The starting design is a 93-residue minibinder that lays its second and third helices, and the loop between them, against the strands and loops of a YmaF family protein from Bacillota.

Target sequence: MQKKRLAGKKRTGSSRQRHVHEFQGSTRLAEEGADRHNHRFAGVTGQAIRSGNSHVHEINLENTDFLDHFHNLKKIRTGPAIPVGNGKHVHFVTGRTTLNDGHTHQFRFATLIESPLT

Starting binder: MSEADKEILRRSNAEQRRAIRRMRRGLRTGETSIYPEMMLAYNRGARTFNPFAFEADSPEAEALMDTSMANLKEMARLLNRLYILKKALEAAQ

Modelled complex:
Amino acid sequence: MQKKRLAGKKRTGSSRQRHVHEFQGSTRLAEEGADRHNHRFAGVTGQAIRSGNSHVHEINLENTDFLDHFHNLKKIRTGPAIPVGNGKHVHFVTGRTTLNDGHTHQFRFATLIESPLT
Amino acid sequence: MSEADKEILRRSNAEQRRAIRRMRRGLRTGETSIYPEMMLAYNRGARTFNPFAFEADSPEAEALMDTSMANLKEMARLLNRLYILKKALEAAQ
Repeated sequence: MQKKRLAGKKRTGSSRQRHVHEFQGSTRLAEEGADRHNHRFAGVTGQAIRSGNSHVHEINLENTDFLDHFHNLKKIRTGPAIPVGNGKHVHFVTGRTTLNDGHTHQFRFATLIESPLT
Repeated sequence: MSEADKEILRRSNAEQRRAIRRMRRGLRTGETSIYPEMMLAYNRGARTFNPFAFEADSPEAEALMDTSMANLKEMARLLNRLYILKKALEAAQ
């Protein structure tokens, strides 16, 4: 018998979150003159990591796009979950790539509402 | 940021503003059936914004990017409120 008196949906989504967010973005420009460029990237976050009364995700991306060099996103933490109703969330992300080819790039982006709204 | 890219972001910002107005009206009137459509509008805005996060090379470009980010944050906030209202109206049936 399924009991409707069980704890609300907050319990179903809070401590055992089984979700990731798709993201797509690009870095800010870096370097000067003919060397001025940026990189594109896409991926999915890691699983939810509890953070206070909310959660964050960690992003580890092996490479951006490239012509002759690329960067990683390493141990990037998202901002906290921003609820959008029905137990769904989004996150805003800022950060900096790894140092490759003598420079880094800054980035910022917003995750999509988690699957299946890809 | 090229002029073509700025125009794409301007159009996306305008769509975001329209969605915000629709959600605010829905909160005032109880028209909560728009909630699924507004979730899709958020994702369209985010998909458009994310590729442009790379060019803060002029005050205009920075302002367009800041506006889009602020709109996405407001849309998320309104989506949450719209869902809460939707559930409250359903419970009153």

Helix 2 rests on the target's Leu112 and Ile113, while the connecting loop runs past target Gln24 and Ser26. Helix 3 stretches from salt bridges with target Arg28 and Arg108, across Phe92, to Val84 and Gly85.

All the structures and shifts in binding described here are a computer model's predictions, not measurements. Each variant makes a single change to the reference, the best design up to that point.

## Position 73

Q: What does Lys73Pro do in helix 3?

A: Computed binding falls sharply. Lys73 lies against target Phe92, but with proline the model finds no convincing placement for the binder. Proline lacks the backbone NH that a helix needs, so it probably distorts helix 3 as well as removing that contact.

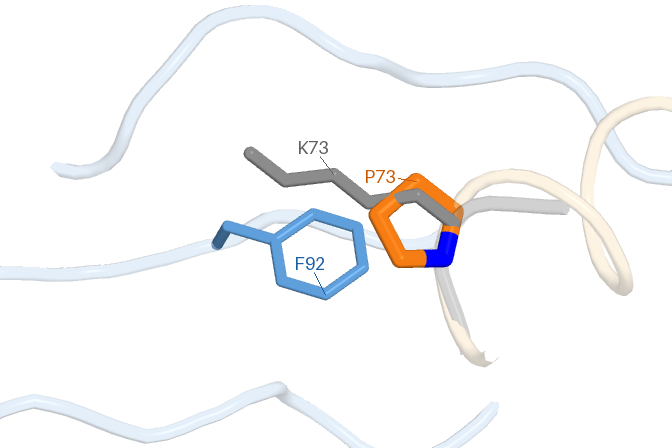
Lys73Pro, overlaid on the earlier pose near target Phe92, with the old side chain gray, the new one orange and the target's residues blue. These views use one predicted model apiece and draw its polar contacts as dashes; some don't hold up in repeat predictions, and the text doesn't count them.

## Position 49

Q: How does Phe49Met fare in the connecting loop?

A: Computed binding goes up, and this variant becomes the reference. Phe49 only grazes target Arg108 and Phe109, whereas methionine settles against Phe109. The backbone of binder Arg47 also gains a hydrogen bond to target Gln24. A flexible hydrophobic chain may fit here more easily than a rigid ring.

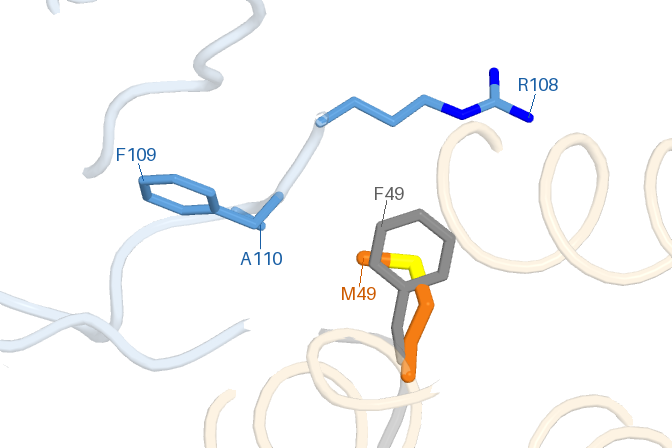
Phe49Met beside target Arg108, Phe109 and Ala110.

## Asparagine at 42

Q: What happens with Tyr42Asn in helix 2?

A: Computed binding drops steeply. Tyr42 nestles among target Val90, Leu112 and Ile113 and hydrogen-bonds to the backbone of Thr111. With asparagine, no reliable pose emerges. A short polar side chain probably cannot cover this hydrophobic patch.

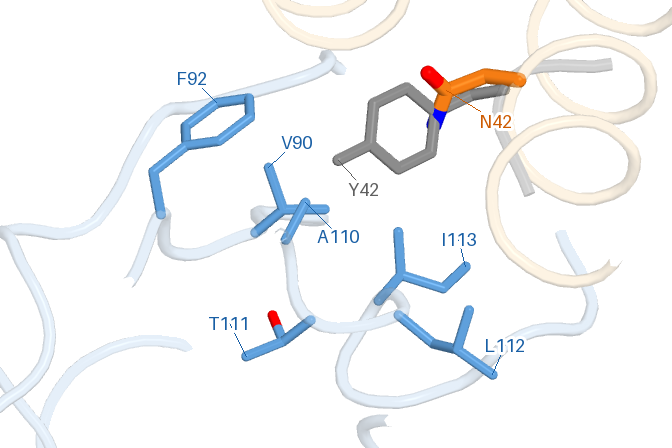
Tyr42Asn among target Val90, Thr111, Leu112 and Ile113.

## Position 39

Q: What about Met39Glu, a turn earlier in the helix?

A: Computed binding holds about level, so the reference keeps methionine. Glutamate retains the contact with target Ile113 and adds a salt bridge to target Lys88. The cost of pulling a charge partly out of water may cancel what the bridge offers.

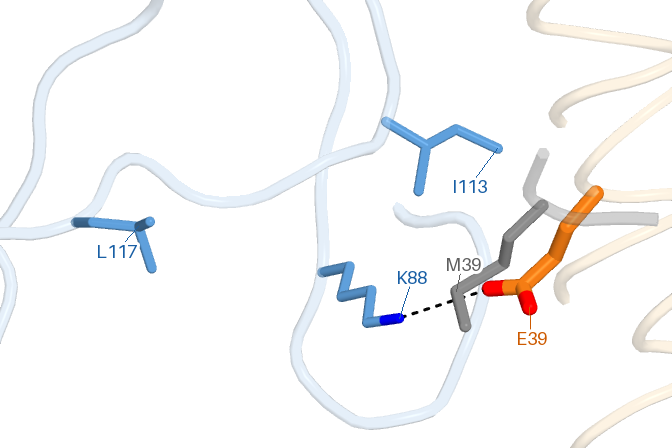
Met39Glu with target Lys88, Ile113 and Leu117.

## Methionine at 46

Q: How does helix 2 respond to Ala46Met?

A: There is a large fall in computed binding. Ala46 sits just within reach of target Ala110 and Leu112, and methionine presses against both. Although contacts appear elsewhere, binder Tyr42 and Asn43 lose hold of target Leu112, and Tyr42 loses its hydrogen bond to target Thr111. The extra bulk seems to wedge the helix away.

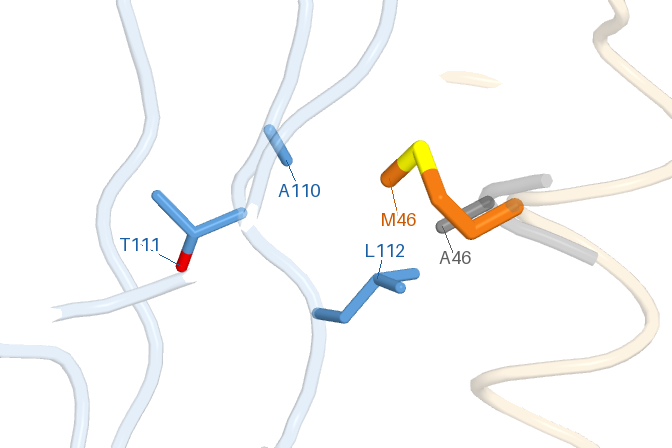
Ala46Met facing target Ala110, Thr111 and Leu112.

## Glutamate at 42

Q: What does Tyr42Glu do?

A: Computed binding goes far down. The tyrosine's packing and hydrogen bond give way to a complex the model cannot place with confidence. Target Val90, Leu112 and Ile113 offer no opposite charge, which likely makes them poor neighbors for a carboxylate.

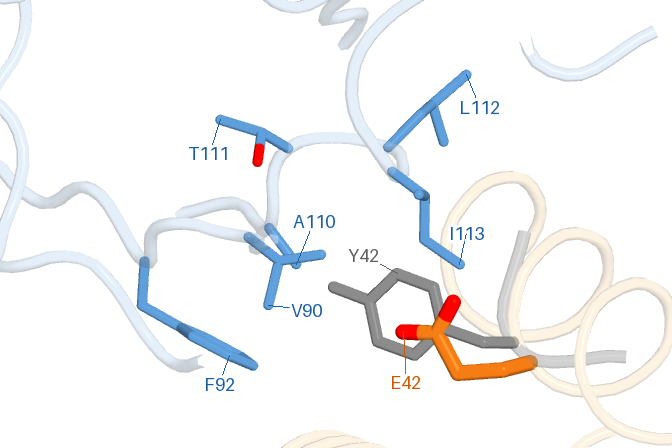
Tyr42Glu, overlaid on the earlier pose near target Val90, Leu112 and Ile113.

## Position 79

Q: How does Leu79Phe work out in helix 3?

A: It lowers computed binding substantially. Both leucine and phenylalanine lie against target Val84, so the contacts do not explain the loss. The ring may simply be an awkward shape for the space.

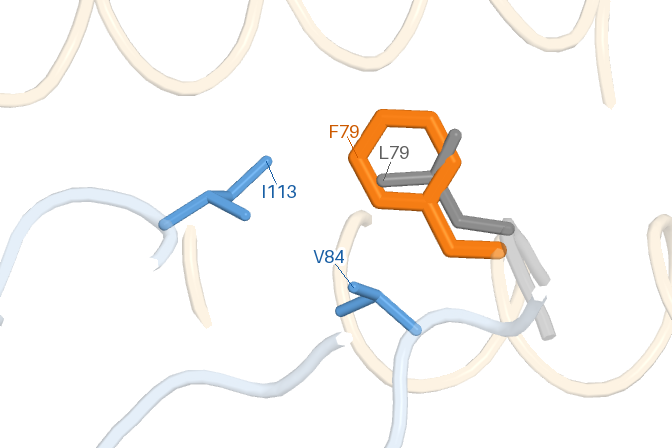
Leu79Phe near target Val84 and Ile113.

## Valine at 80

Q: What follows from Asn80Val?

A: Computed binding takes a heavy loss. Valine keeps the asparagine's contacts with target Pro83 and Val84 but cannot make its hydrogen bond to the backbone of Gly85. Far away, the binder's loop also loses contacts with target Ser26, Leu29 and Asn38. That hydrogen bond may help hold the whole binder in register.

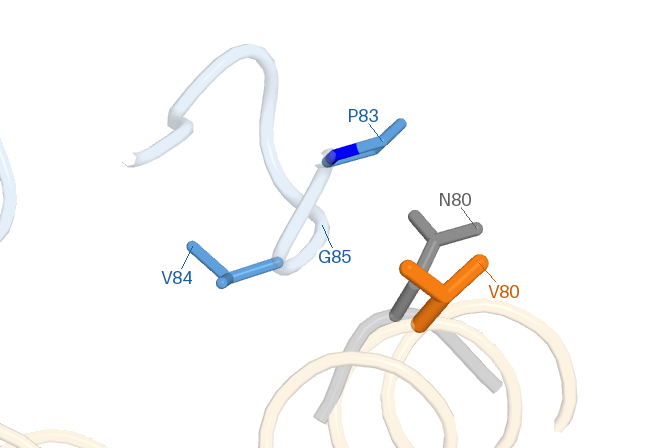
Asn80Val against target Pro83, Val84 and Gly85.

## Tryptophan at 46

Q: And Ala46Trp?

A: Down goes computed binding, by a wide margin. Where alanine lightly brushes target Ala110 and Leu112, tryptophan leaves the binder without a dependable pose. Together with the methionine result, this suggests there is little room here.

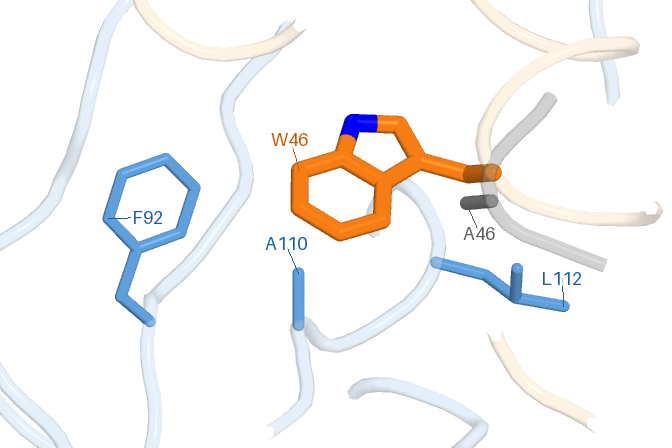
Ala46Trp near target Phe92, Ala110 and Leu112.

## Valine at 76

Q: What is the effect of Ala76Val in helix 3?

A: Computed binding goes down. Ala76 skims target Ile82, Pro83, Val84 and Val90, and valine makes firmer contact with all but Pro83. Elsewhere, contacts shift, and binder Arg47 loses its bond to target Gln24. The branched side chain may crowd a close fit, and valine also suits a helix less well than alanine.

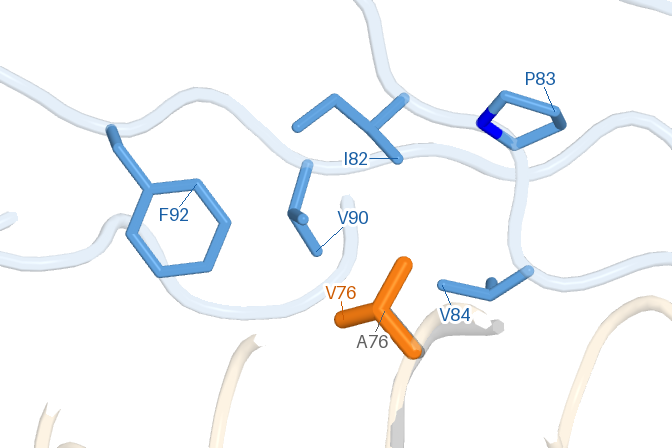
Ala76Val among target Ile82, Pro83, Val84 and Val90.

## Phenylalanine at 80

Q: How does Asn80Phe compare with the reference?

A: Computed binding is much weaker, and the model cannot settle on a pose. Like valine, phenylalanine has no side-chain group to replace the hydrogen bond to target Gly85. Its ring may also be too large beside target Pro83 and Val84.

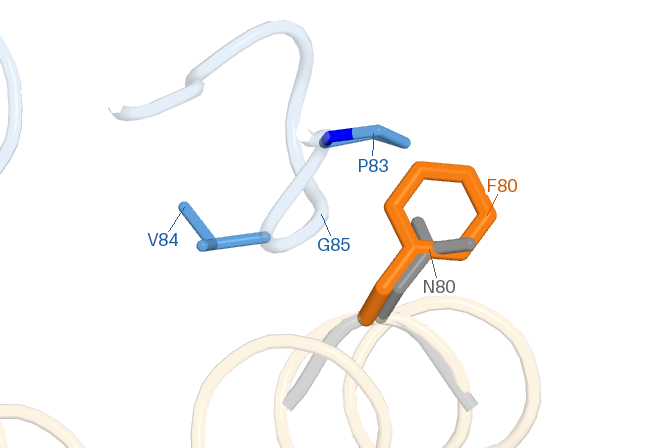
Asn80Phe, overlaid on the earlier pose by target Pro83, Val84 and Gly85.

## Position 43

Q: What does Asn43Phe bring to helix 2?

A: A decline in computed binding. Asn43 touches target Leu112 and Ile113 and hydrogen-bonds to the Ile113 backbone, while phenylalanine keeps only the packing against Ile113. Binder Tyr42 also slips off both residues. Even beside hydrophobic side chains, an exposed target backbone appears to want a polar partner.

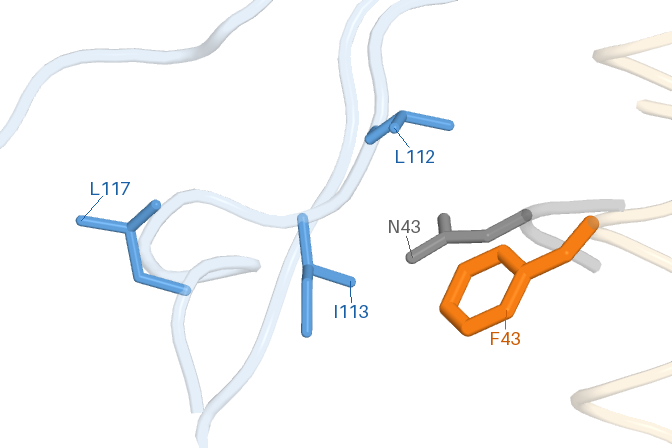
Asn43Phe beside target Leu112, Ile113 and Leu117.

## Position 54

Q: Does Phe54Ser in the loop make a difference?

A: Computed binding hardly moves, and the change is not kept. Serine touches target Arg28, as phenylalanine does, and adds a hydrogen bond to target Arg108. Meanwhile binder Pro51 gains a backbone hydrogen bond and binder Arg47 loses one. The ring seems dispensable.

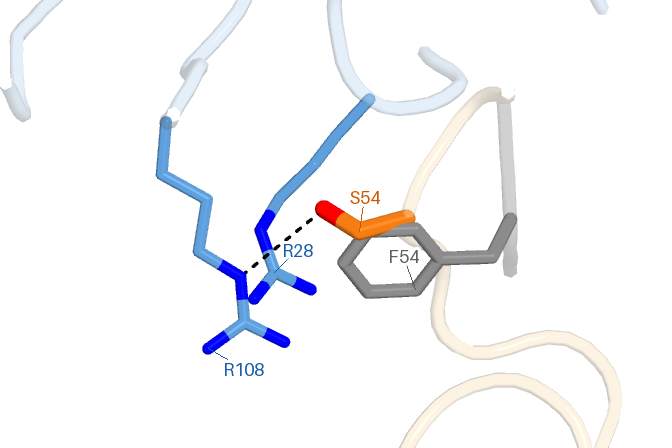
Phe54Ser with target Arg28 and Arg108.

## Position 51

Q: What comes of Pro51Lys, also in the loop?

A: Computed binding stays much the same, so proline remains. Both side chains make only glancing contact around target Gln24 and Ser26, which probably explains the tolerance. Small rearrangements elsewhere have no clear net effect.

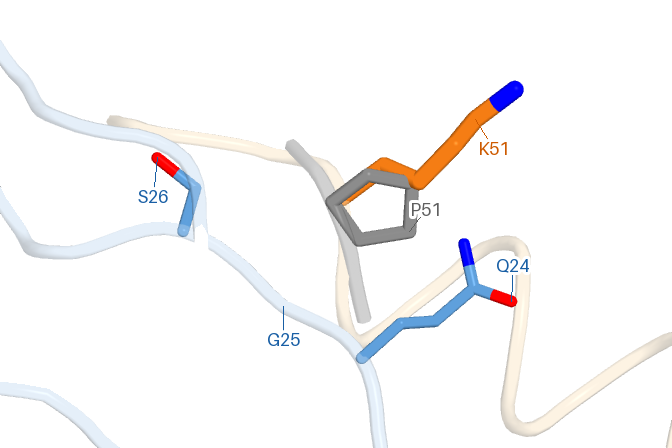
Pro51Lys near target Gln24, Gly25 and Ser26.

## Glutamate at 76

Q: What happens with Ala76Glu?

A: Computed binding plunges, and no trustworthy pose remains. Alanine sits lightly by target Ile82, Val84 and Val90. Glutamate would bring both bulk and charge into a hydrophobic spot where even valine seems too large.

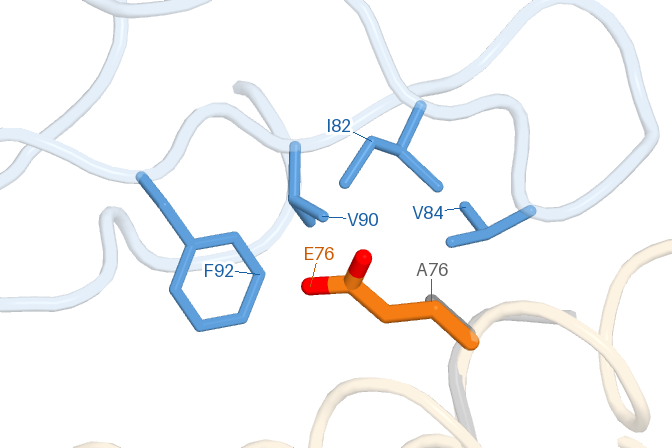
Ala76Glu, overlaid on the earlier pose among target Ile82, Val84, Val90 and Phe92.

## Valine at 42

Q: How does Tyr42Val fare?

A: Computed binding goes down, though less than with asparagine or glutamate. Valine still reaches target Ile113 but gives up Val90, Leu112 and the hydrogen bond to Thr111. Hydrophobic character apparently does part of the job, with tyrosine's reach and hydroxyl doing the rest.

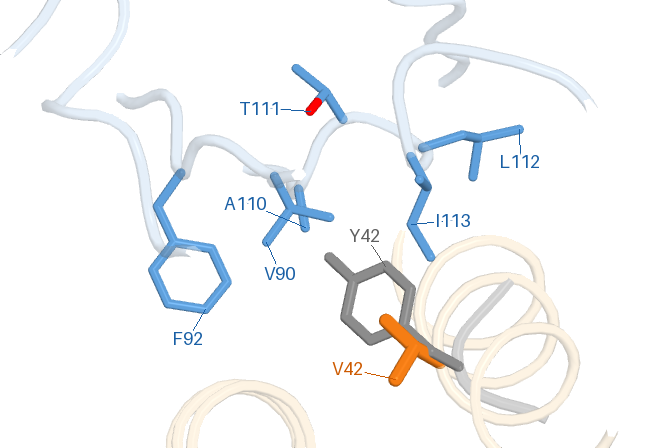
Tyr42Val facing target Val90, Thr111, Leu112 and Ile113.

## Position 61

Q: What does Ala61Phe do near the start of helix 3?

A: Computed binding rises, and the change is carried forward. Ala61 has no lasting contact with the target, whereas phenylalanine lies against target Leu29. The binder's loop also resettles: Met49 and Pro51 gain backbone hydrogen bonds to target Ser26 and Asn38, while Arg47 and Asn50 give up bonds around target Gln24 and Ser26. Covering the leucine probably helps, and the rearranged loop may contribute.

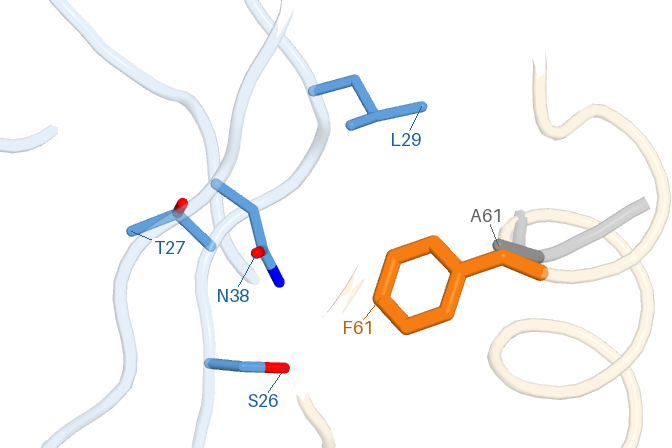
Ala61Phe with target Ser26, Thr27, Leu29 and Asn38, with the old binder overlaid on the new pose.

## The resulting design

The best design combines Phe49Met and Ala61Phe. Its computed binding is far above that of the starting design, and the model is confident of its interface.

Final binder: MSEADKEILRRSNAEQRRAIRRMRRGLRTGETSIYPEMMLAYNRGARTMNPFAFEADSPEFEALMDTSMANLKEMARLLNRLYILKKALEAAQ

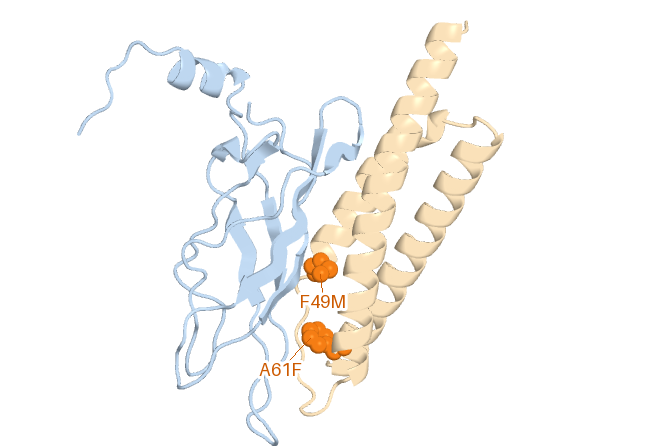
The whole final complex, with the target pale blue, the binder pale orange and the side chains that differ from the start as orange spheres.

## What this target wants

The predictions favor tyrosine at binder position 42, spanning target Val90, Leu112 and Ile113 and bonding to the Thr111 backbone. They favor asparagines at 43 and 80, which reach the target backbone at Ile113 and Gly85. Alanine does best at the close-fitting positions 46 and 76, and leucine outperforms phenylalanine at 79.

The predicted gains come from hydrophobic side chains where contact was weak or absent: methionine at 49 against target Phe109, and phenylalanine at 61 against target Leu29. Binder Glu62 and Asp66 pair with target Arg28 and Arg108, though no variant tests them. Positions 39, 51 and 54 each tolerate the polar replacement tried.

The predictions argue against proline at 73, extra bulk at 46 or 76, short or charged side chains at 42, and trading either backbone-binding asparagine for a hydrophobic residue.